Interviewer: The target is small ribosomal subunit protein bS6 from Chloroflexota: MKRYELMWIIGGLLDDQAAEESLSNVTKSISLPKKSKITKAEIWAKRKLSYIINNFEEGTYFLADIEAEPESIIQLENILKENVSVIRHLITIKEKFKPYKVSTK

The starting nanobody, numbered sequentially, is: EVQLVESGGGLVQPGGSLRLSCAASRFTYDLPLMYWVRQAPGKGLEWVSEIRGYRGSTKYPDSVKGRFTISRDNAKNTLYLQMNSLRPEDTAVYYCAAFDFVIDPGDNLRPVYYRGQGTLVTVSS

A model of the two together, with the target as the first chain:
């Protein structure tokens, strides 16, 4: 398994309870037995979108750490693409999301 | 486009305190990951604090934990670094930085990185 970082956007400004329920539902859908495991997930931001997407002017952003078999990434992307509530997503290798490495001495 | 401008650096004695400020040209509350890095003379960049996510969780390396505190004031679009119990090895140029995702018109999320010009902190007798 390799470590990935996943961001996705749900249309609309969800209140905290709705955002937590959406987070739980999405993370459950992408937790595939023996293929992928969510190790951390959080509400990232609530903000206006830079343009209208699927009739939404605002979105709720989520960030998760995921351990996954590299072969399963296509399946995870398909699950996210088919979720009608998810208007955008991005999966990247976790090291690329860390803008600076922590100095070790 | 976000511009970050650091201030508050200067000369301070060992054991002293300084507060660094970082003014954001747009808005701080839309930058869910902001952080401070430093570069000592002749050395590489070292991460020294971060504040992330909608709820503003914080994280520090062991080298500064307990001495440095990151905070932000969304109403003023300002990030702060409170530095206490300063040591000569804290001497460095300190940079305010941010990481975000933008939605390109072509349907893709893209990571973006911002960094300011830096402010010099010198800890010396």
């Amino acid at each position: 398994m390799k470590r990935y970082e996943l961001m996705w956007i749900i249309g609309g400004l969800l209140d905290d309870q709705a955002a937590e329920e959406s987070l739980s539902n999405v993370t459950k859908s992408i937790s595939l037995p023996k293929k992928s495991k969510i190790t951390k997930a959080e509400i990232w931001a609530k903000r206006k979108l830079s343009y209208i997407i699927n009739n939404f002017e605002e979105g709720t952003y989520f960030l998760a750490d995921i351990e996954a078999e590299p072969e399963s990434i296509i399946q995870l992307e398909n699950i996210l693409k088919e979720n009608v509530s998810v208007i955008r997503h991005l999966i990247t290798i976790k090291e690329k999301f860390k803008p600076y490495k922590v100095s070790t001495k | 486009e976000v511009q970050l401008v650091e201030s508050g650096g200067g000369l301070v004695q060992p054991g002293g305190s300084l507060r660094l400020s970082c003014a954001a040209s747009r808005f701080t509350y839309d930058l869910p990951l902001m952080y401070w890095v430093r570069q000592a003379p002749g050395k590489g960049l070292e991460w020294v604090s971060e504040i992330r996510g909608y709820r503003g969780s914080t994280k520090y390396p062991d080298s500064v934990k307990g001495r440095f505190t990151i905070s932000r004031d969304n109403a003023k679009n300002t990030l702060y670094l409170q530095m206490n119990s300063l040591r000569p090895e804290d001497t460095a140029v300190y940079y305010c930085a941010a990481f975000d995702f933008v939605i390109d018109p072509g349907d893709n999320l893209r990571p973006v990185y911002y960094r300011g010009q830096g402010t010099l902190v010198t800890v010396s007798s």

Every structure and binding outcome here is predicted, and none is measured.

Binder Arg52 in CDR2 forms a salt bridge with target Glu42, close to target Lys40. True or false: R52V would favor binding.

Designer: False; it is predicted to disfavor binding, so the parent, our best design so far, stays. No reliable pose emerges, but losing the salt bridge probably outweighs any relief from the lysine's like charge.

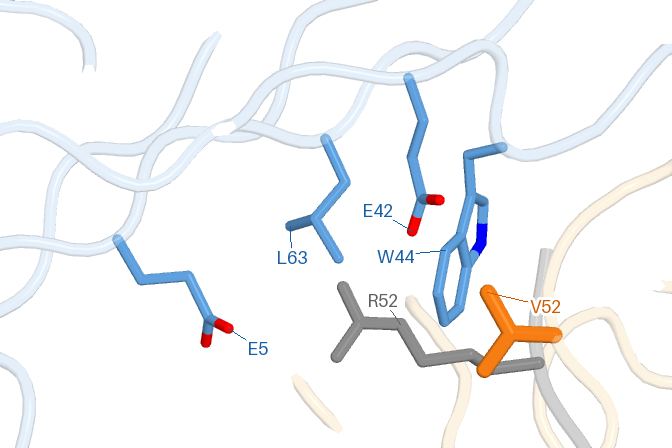
R52V, with the old side chain gray, the new one orange, and target Glu5, Glu42, Trp44 and Leu63 blue. The close-ups each come from a single predicted structure, whose polar contacts are dashed; the description keeps to bonds found in a majority of the models.

Interviewer: Binder Tyr54 makes backbone hydrogen bonds with target Ile43 and Trp44 and rests against Ile43 and Lys46. Would one anticipate Y54R binding less well?

Designer: Yes, weaker binding is predicted. Its placement is uncertain, though a positive charge may be unwelcome beside target Lys46.

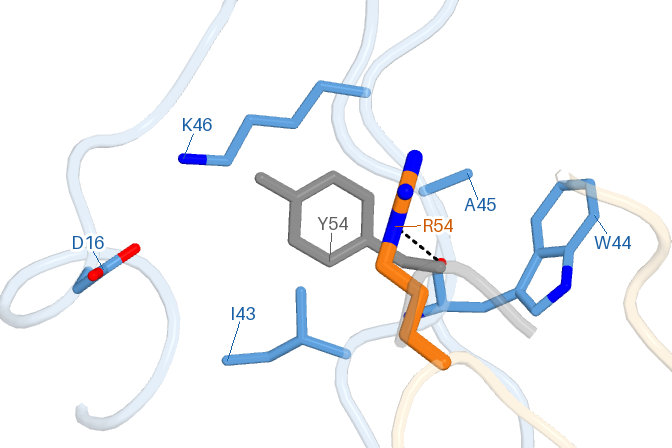
Y54R with target Asp16 and Ile43 through Lys46.

Interviewer: In CDR3, binder Phe99 lies against target Phe97. How does binding shift, if at all, with F99L?

Designer: Predicted binding hardly shifts, and the parent stays. Leucine meets target Trp44 instead, while gains and losses elsewhere seem to cancel.

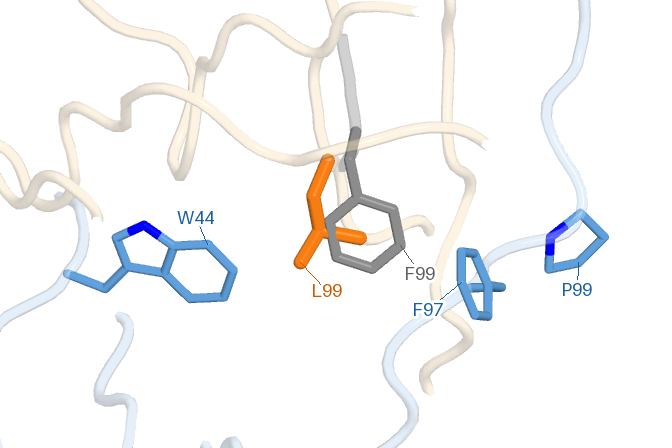
F99L with target Trp44, Phe97 and Pro99.

Interviewer: Does Y54N, replacing the tyrosine along target Ile43 and Trp44, leave binding intact?

Designer: Yes, essentially untouched in the prediction, though it isn't kept. Asparagine holds no steady contact, but binder Phe101 gains packing against target Trp44 and Leu63, which may compensate.

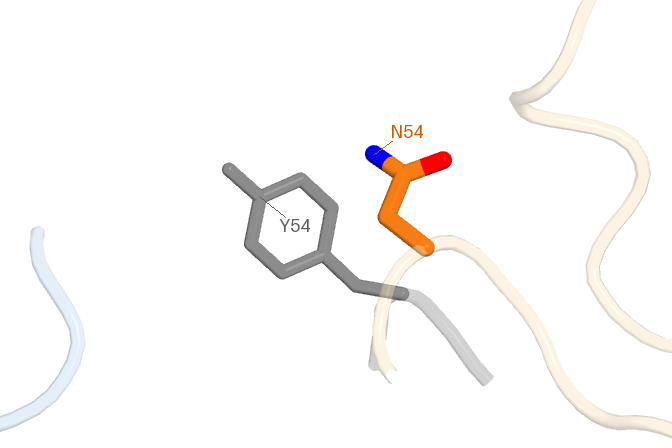
Y54N, with the old binder laid onto the new pose.

Interviewer: Binder Asp107 in CDR3 engages target Arg88 through a salt bridge, packing and a backbone hydrogen bond. True or false: D107G would favor binding.

Designer: True, by prediction, and this becomes the parent. Glycine keeps only the backbone bond, while binder Phe101 gains target Leu63 and binder Leu109 gains target Ile9. Its flexibility may let the loop seat those hydrophobic neighbors better.

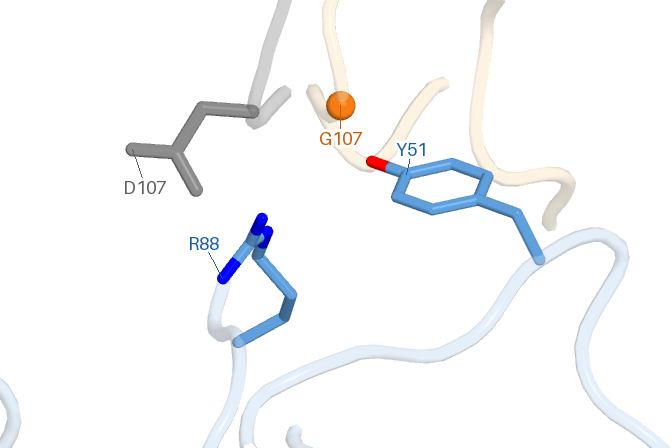
D107G with target Tyr51 and Arg88.

Interviewer: Binder Ile103 in CDR3 nestles against target Ile9, Tyr51 and Ile53. Is I103Y expected to bind less well than the parent?

Designer: Yes, far weaker binding is expected, with no dependable pose. Tyrosine is probably too bulky for this hydrophobic patch.

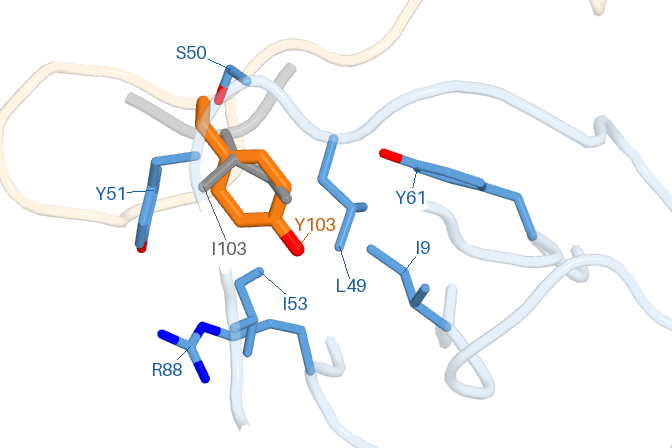
I103Y with target residues including Ile9, Tyr51 and Ile53.

Interviewer: And how does binding respond to I103G at that same patch?

Designer: Predicted binding shifts sharply downward, again without a trustworthy pose. Glycine has no side chain, so it presumably leaves the patch unfilled.

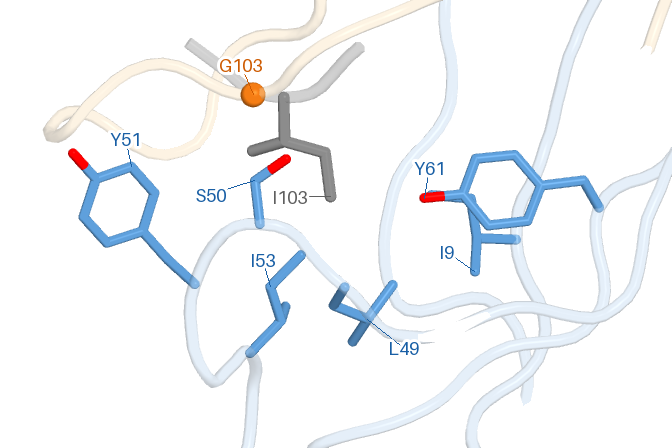
I103G with target residues including Ile9, Leu49, Tyr51 and Ile53.

Interviewer: Binder Asp100 in CDR3 forms a salt bridge with target Arg47. Does D100M leave binding intact?

Designer: No, it severely impairs predicted binding. The binder cannot be placed with confidence, but uncharged methionine cannot form that bridge, a likely cause.

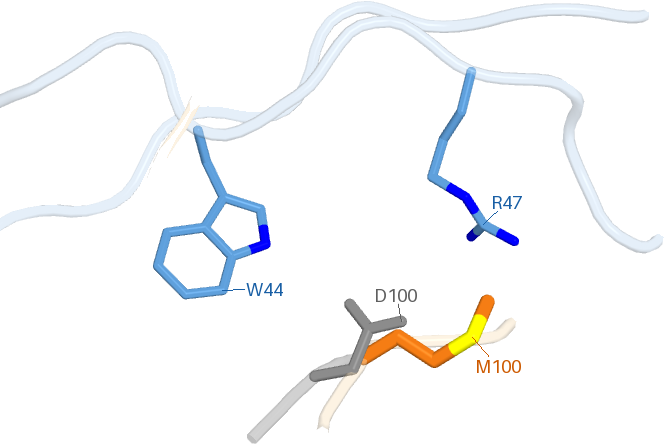
D100M with target Trp44 and Arg47.

Interviewer: Binder Tyr113 in CDR3 has no steady target contact in this parent. True or false: Y113F would favor binding.

Designer: False; modelled binding is about the same, so tyrosine stays. Phenylalanine leans on target Pro99, while binder Arg55 loses its salt bridge to target Asp16, perhaps an even trade.

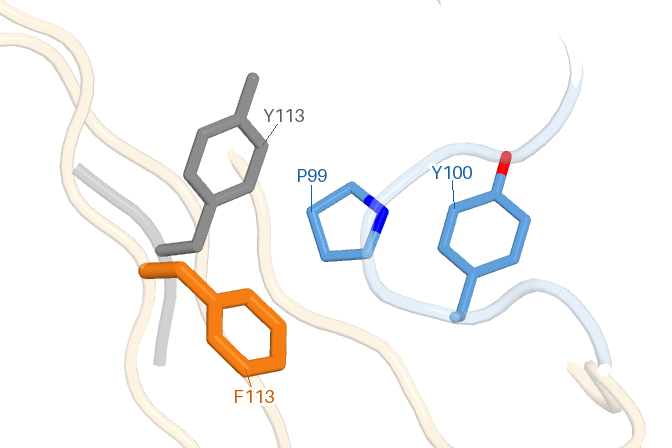
Y113F with target Pro99 and Tyr100.

Interviewer: Y54K replaces the ring lying against target Ile43 and Lys46. Would one anticipate it binding less well than the parent?

Designer: Yes, much weaker binding is predicted. Lysine finds no lasting partner, and contacts rearrange, with binder Arg55 losing target Asp16. Repulsion from target Lys46 could explain why lysine and arginine both suffer while neutral asparagine is tolerated.

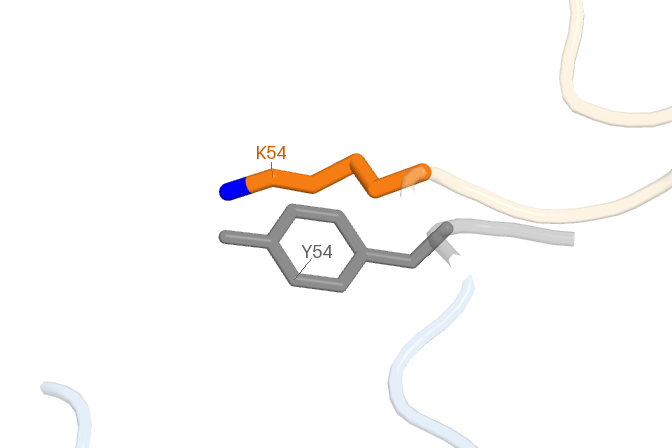
Y54K, with the old binder superimposed on the new pose.

Interviewer: In CDR1, binder Leu33 sits against target Trp44. Can you tell me how binding shifts, if at all, with L33T?

Designer: It shifts upward in the prediction, so this mutation joins D107G in the parent. Threonine hydrogen bonds to that tryptophan. Binder Arg52 gains packing with target Leu63 and a salt bridge with Asp65, and binder Ser57 bonds to target Lys40. Some CDR3 packing is lost, but the smaller, polar residue may let CDR2 settle closer to the target's strands.

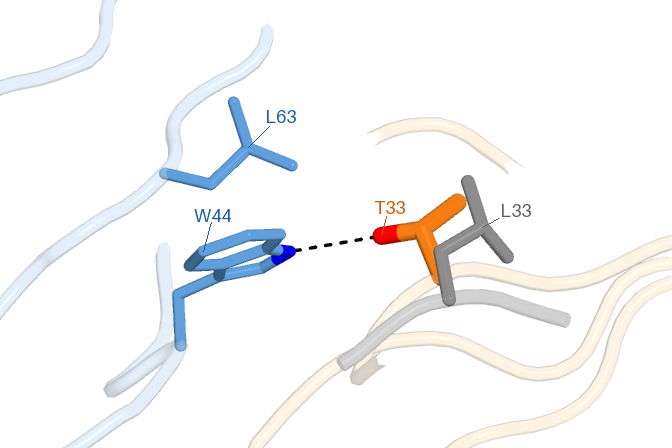
L33T with target Trp44 and Leu63.

Interviewer: Binder Tyr54 now also hydrogen bonds to target Asp16. Does Y54A leave binding intact?

Designer: No, it impairs computed binding. Alanine keeps the backbone bonds to target Ile43 and Trp44 but loses the packing and the Asp16 bond. Those probably help here, although asparagine managed without the ring in an earlier parent.

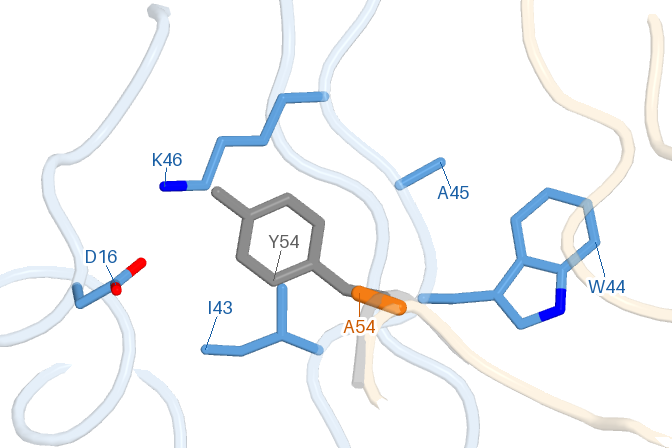
Y54A with target Asp16 and Ile43 through Lys46.

Interviewer: Back to binder Asp100, paired with target Arg47. True or false: D100E would favor binding.

Designer: False; it is predicted to disfavor binding. The salt bridge survives, so the contacts don't explain the drop. Perhaps the longer side chain makes that pairing less comfortably.

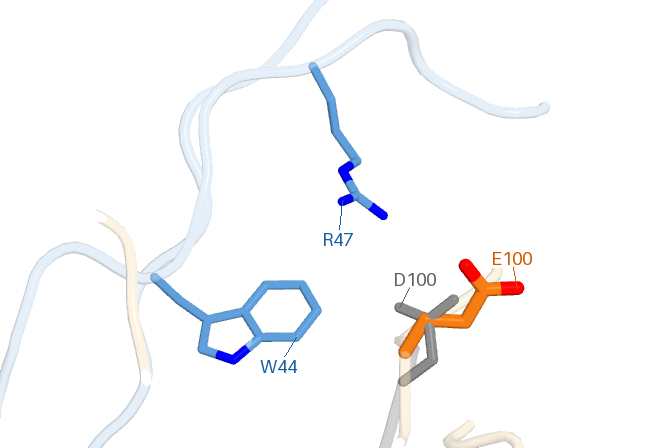
D100E with target Trp44 and Arg47.

Interviewer: Binder Phe99 now only grazes target Glu5, Trp44 and Lys98. Would one anticipate F99V binding less well?

Designer: No, better binding is predicted, and this design becomes the parent. Valine just brushes target Trp44, and binder Tyr113 loses packing with target Pro99, so the contacts offer no clear reason. A compact, beta-branched residue might better support the base of CDR3; leucine made no difference, though in another parent.

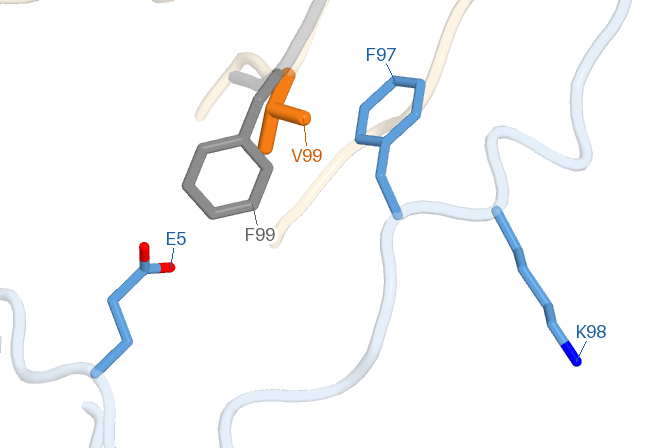
F99V with target Glu5, Phe97 and Lys98.

Interviewer: In this parent, binder Ile103 packs only against target Ile53. What shift, if any, does I103G bring here?

Designer: A steep downward one in predicted binding. Glycine merely skims target Ser50 and Tyr51, and more distant contacts go, including binder Tyr54's bond to target Asp16. Isoleucine may brace the interface more than its direct contact suggests.

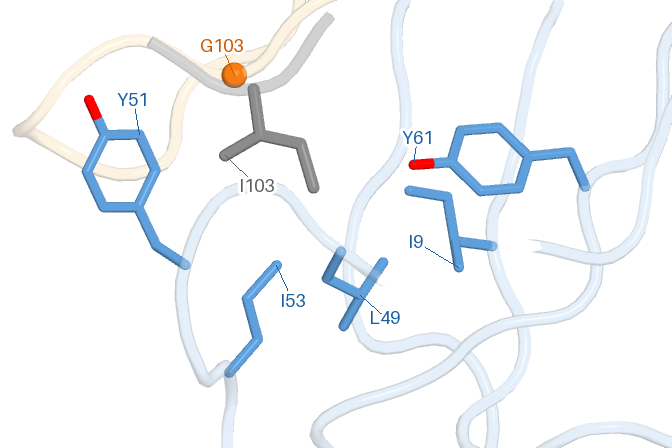
I103G with target Ile9, Leu49, Tyr51, Ile53 and Tyr61.

Interviewer: Binder Tyr114 in CDR3 lightly touches target Lys101 and Ser103. Does Y114F leave binding intact?

Designer: Yes, predicted binding is essentially unchanged, and the parent stays. Phenylalanine makes only glancing contact with target Tyr100 and Lys101, suggesting the hydroxyl contributes little.

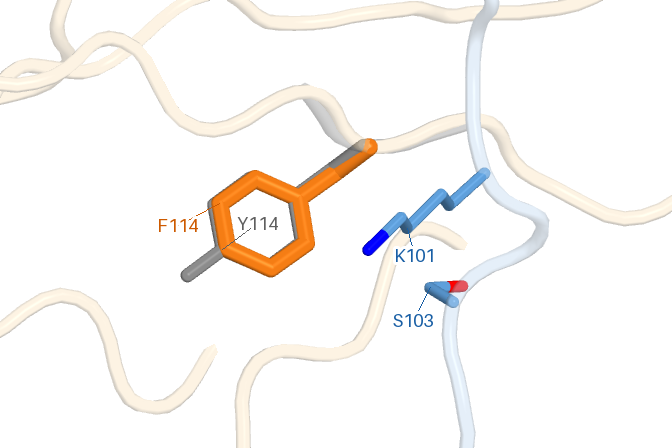
Y114F with target Lys101 and Ser103.

Interviewer: Binder Tyr29 in CDR1 lies against target Arg47 and hydrogen bonds to the backbone of target Lys48. True or false: Y29D would favor binding.

Designer: False; modelled binding weakens. Aspartate makes no stable contact despite the positive residues nearby, probably because it lacks the ring's reach and packing surface.

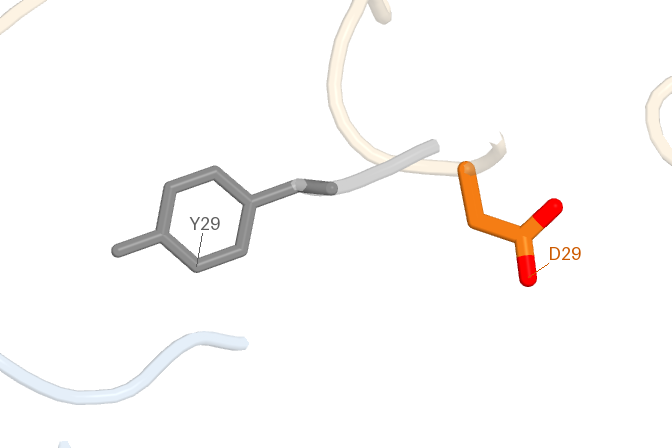
Y29D, with the old binder overlaid on the new pose.

Interviewer: Binder Pro105 in CDR3 rests on target Tyr51. Would you expect P105F to bind less well?

Designer: No, comparable binding is expected, so proline stays. Phenylalanine meets the same tyrosine, binder Ile103 regains target Ile9 and Tyr51, and binder Tyr54 presses against target Asp16. Why the added packing brings no gain is unclear.

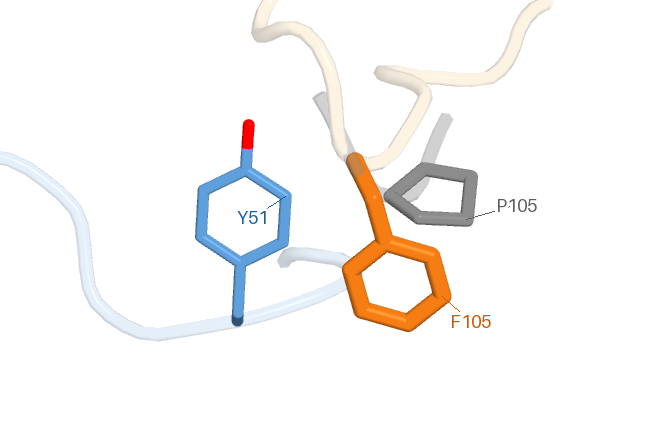
P105F with target Tyr51.

Interviewer: Which design is best overall?

Designer: The one carrying L33T, F99V and D107G. It has a confidently modelled interface and is predicted to bind far better than the start: EVQLVESGGGLVQPGGSLRLSCAASRFTYDLPTMYWVRQAPGKGLEWVSEIRGYRGSTKYPDSVKGRFTISRDNAKNTLYLQMNSLRPEDTAVYYCAAVDFVIDPGGNLRPVYYRGQGTLVTVSS

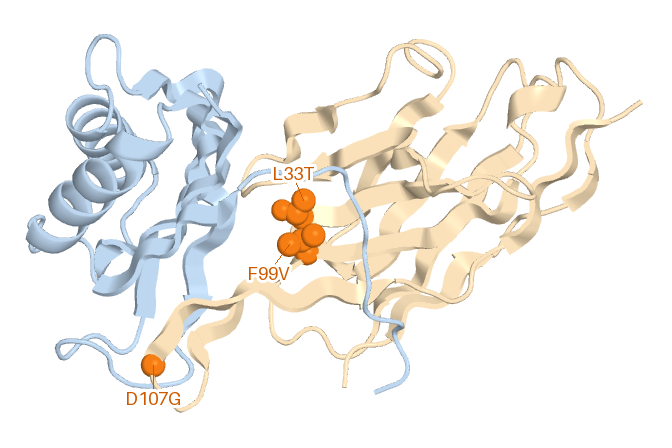
The final complex, with the target pale blue, the binder pale orange and side chains that differ from the start as orange spheres.

Interviewer: What does this target want from a binder?

Designer: The predictions favor a CDR3 that covers the target's hydrophobic surface. Binder Ile103 meets target Ile53, while binder Phe101 and Leu109, neither varied here, cover target Met7 and Leu90. They also favor smaller residues at three binder positions: polar threonine at 33 to bond with target Trp44, valine at 99, and glycine at 107, even at the cost of a salt bridge.

Around that core, they favor binder Asp100 and Tyr29 against target Arg47, binder Arg52 pairing with target Glu42 and Asp65, and binder Tyr54 along the target strand at Ile43. Binder positions 105, 113 and 114 accept phenylalanine without benefit.

On the binder, the predictions argue against positive charge or alanine at 54, tyrosine or glycine at 103, valine at 52, aspartate at 29, and either methionine or the longer glutamate at 100.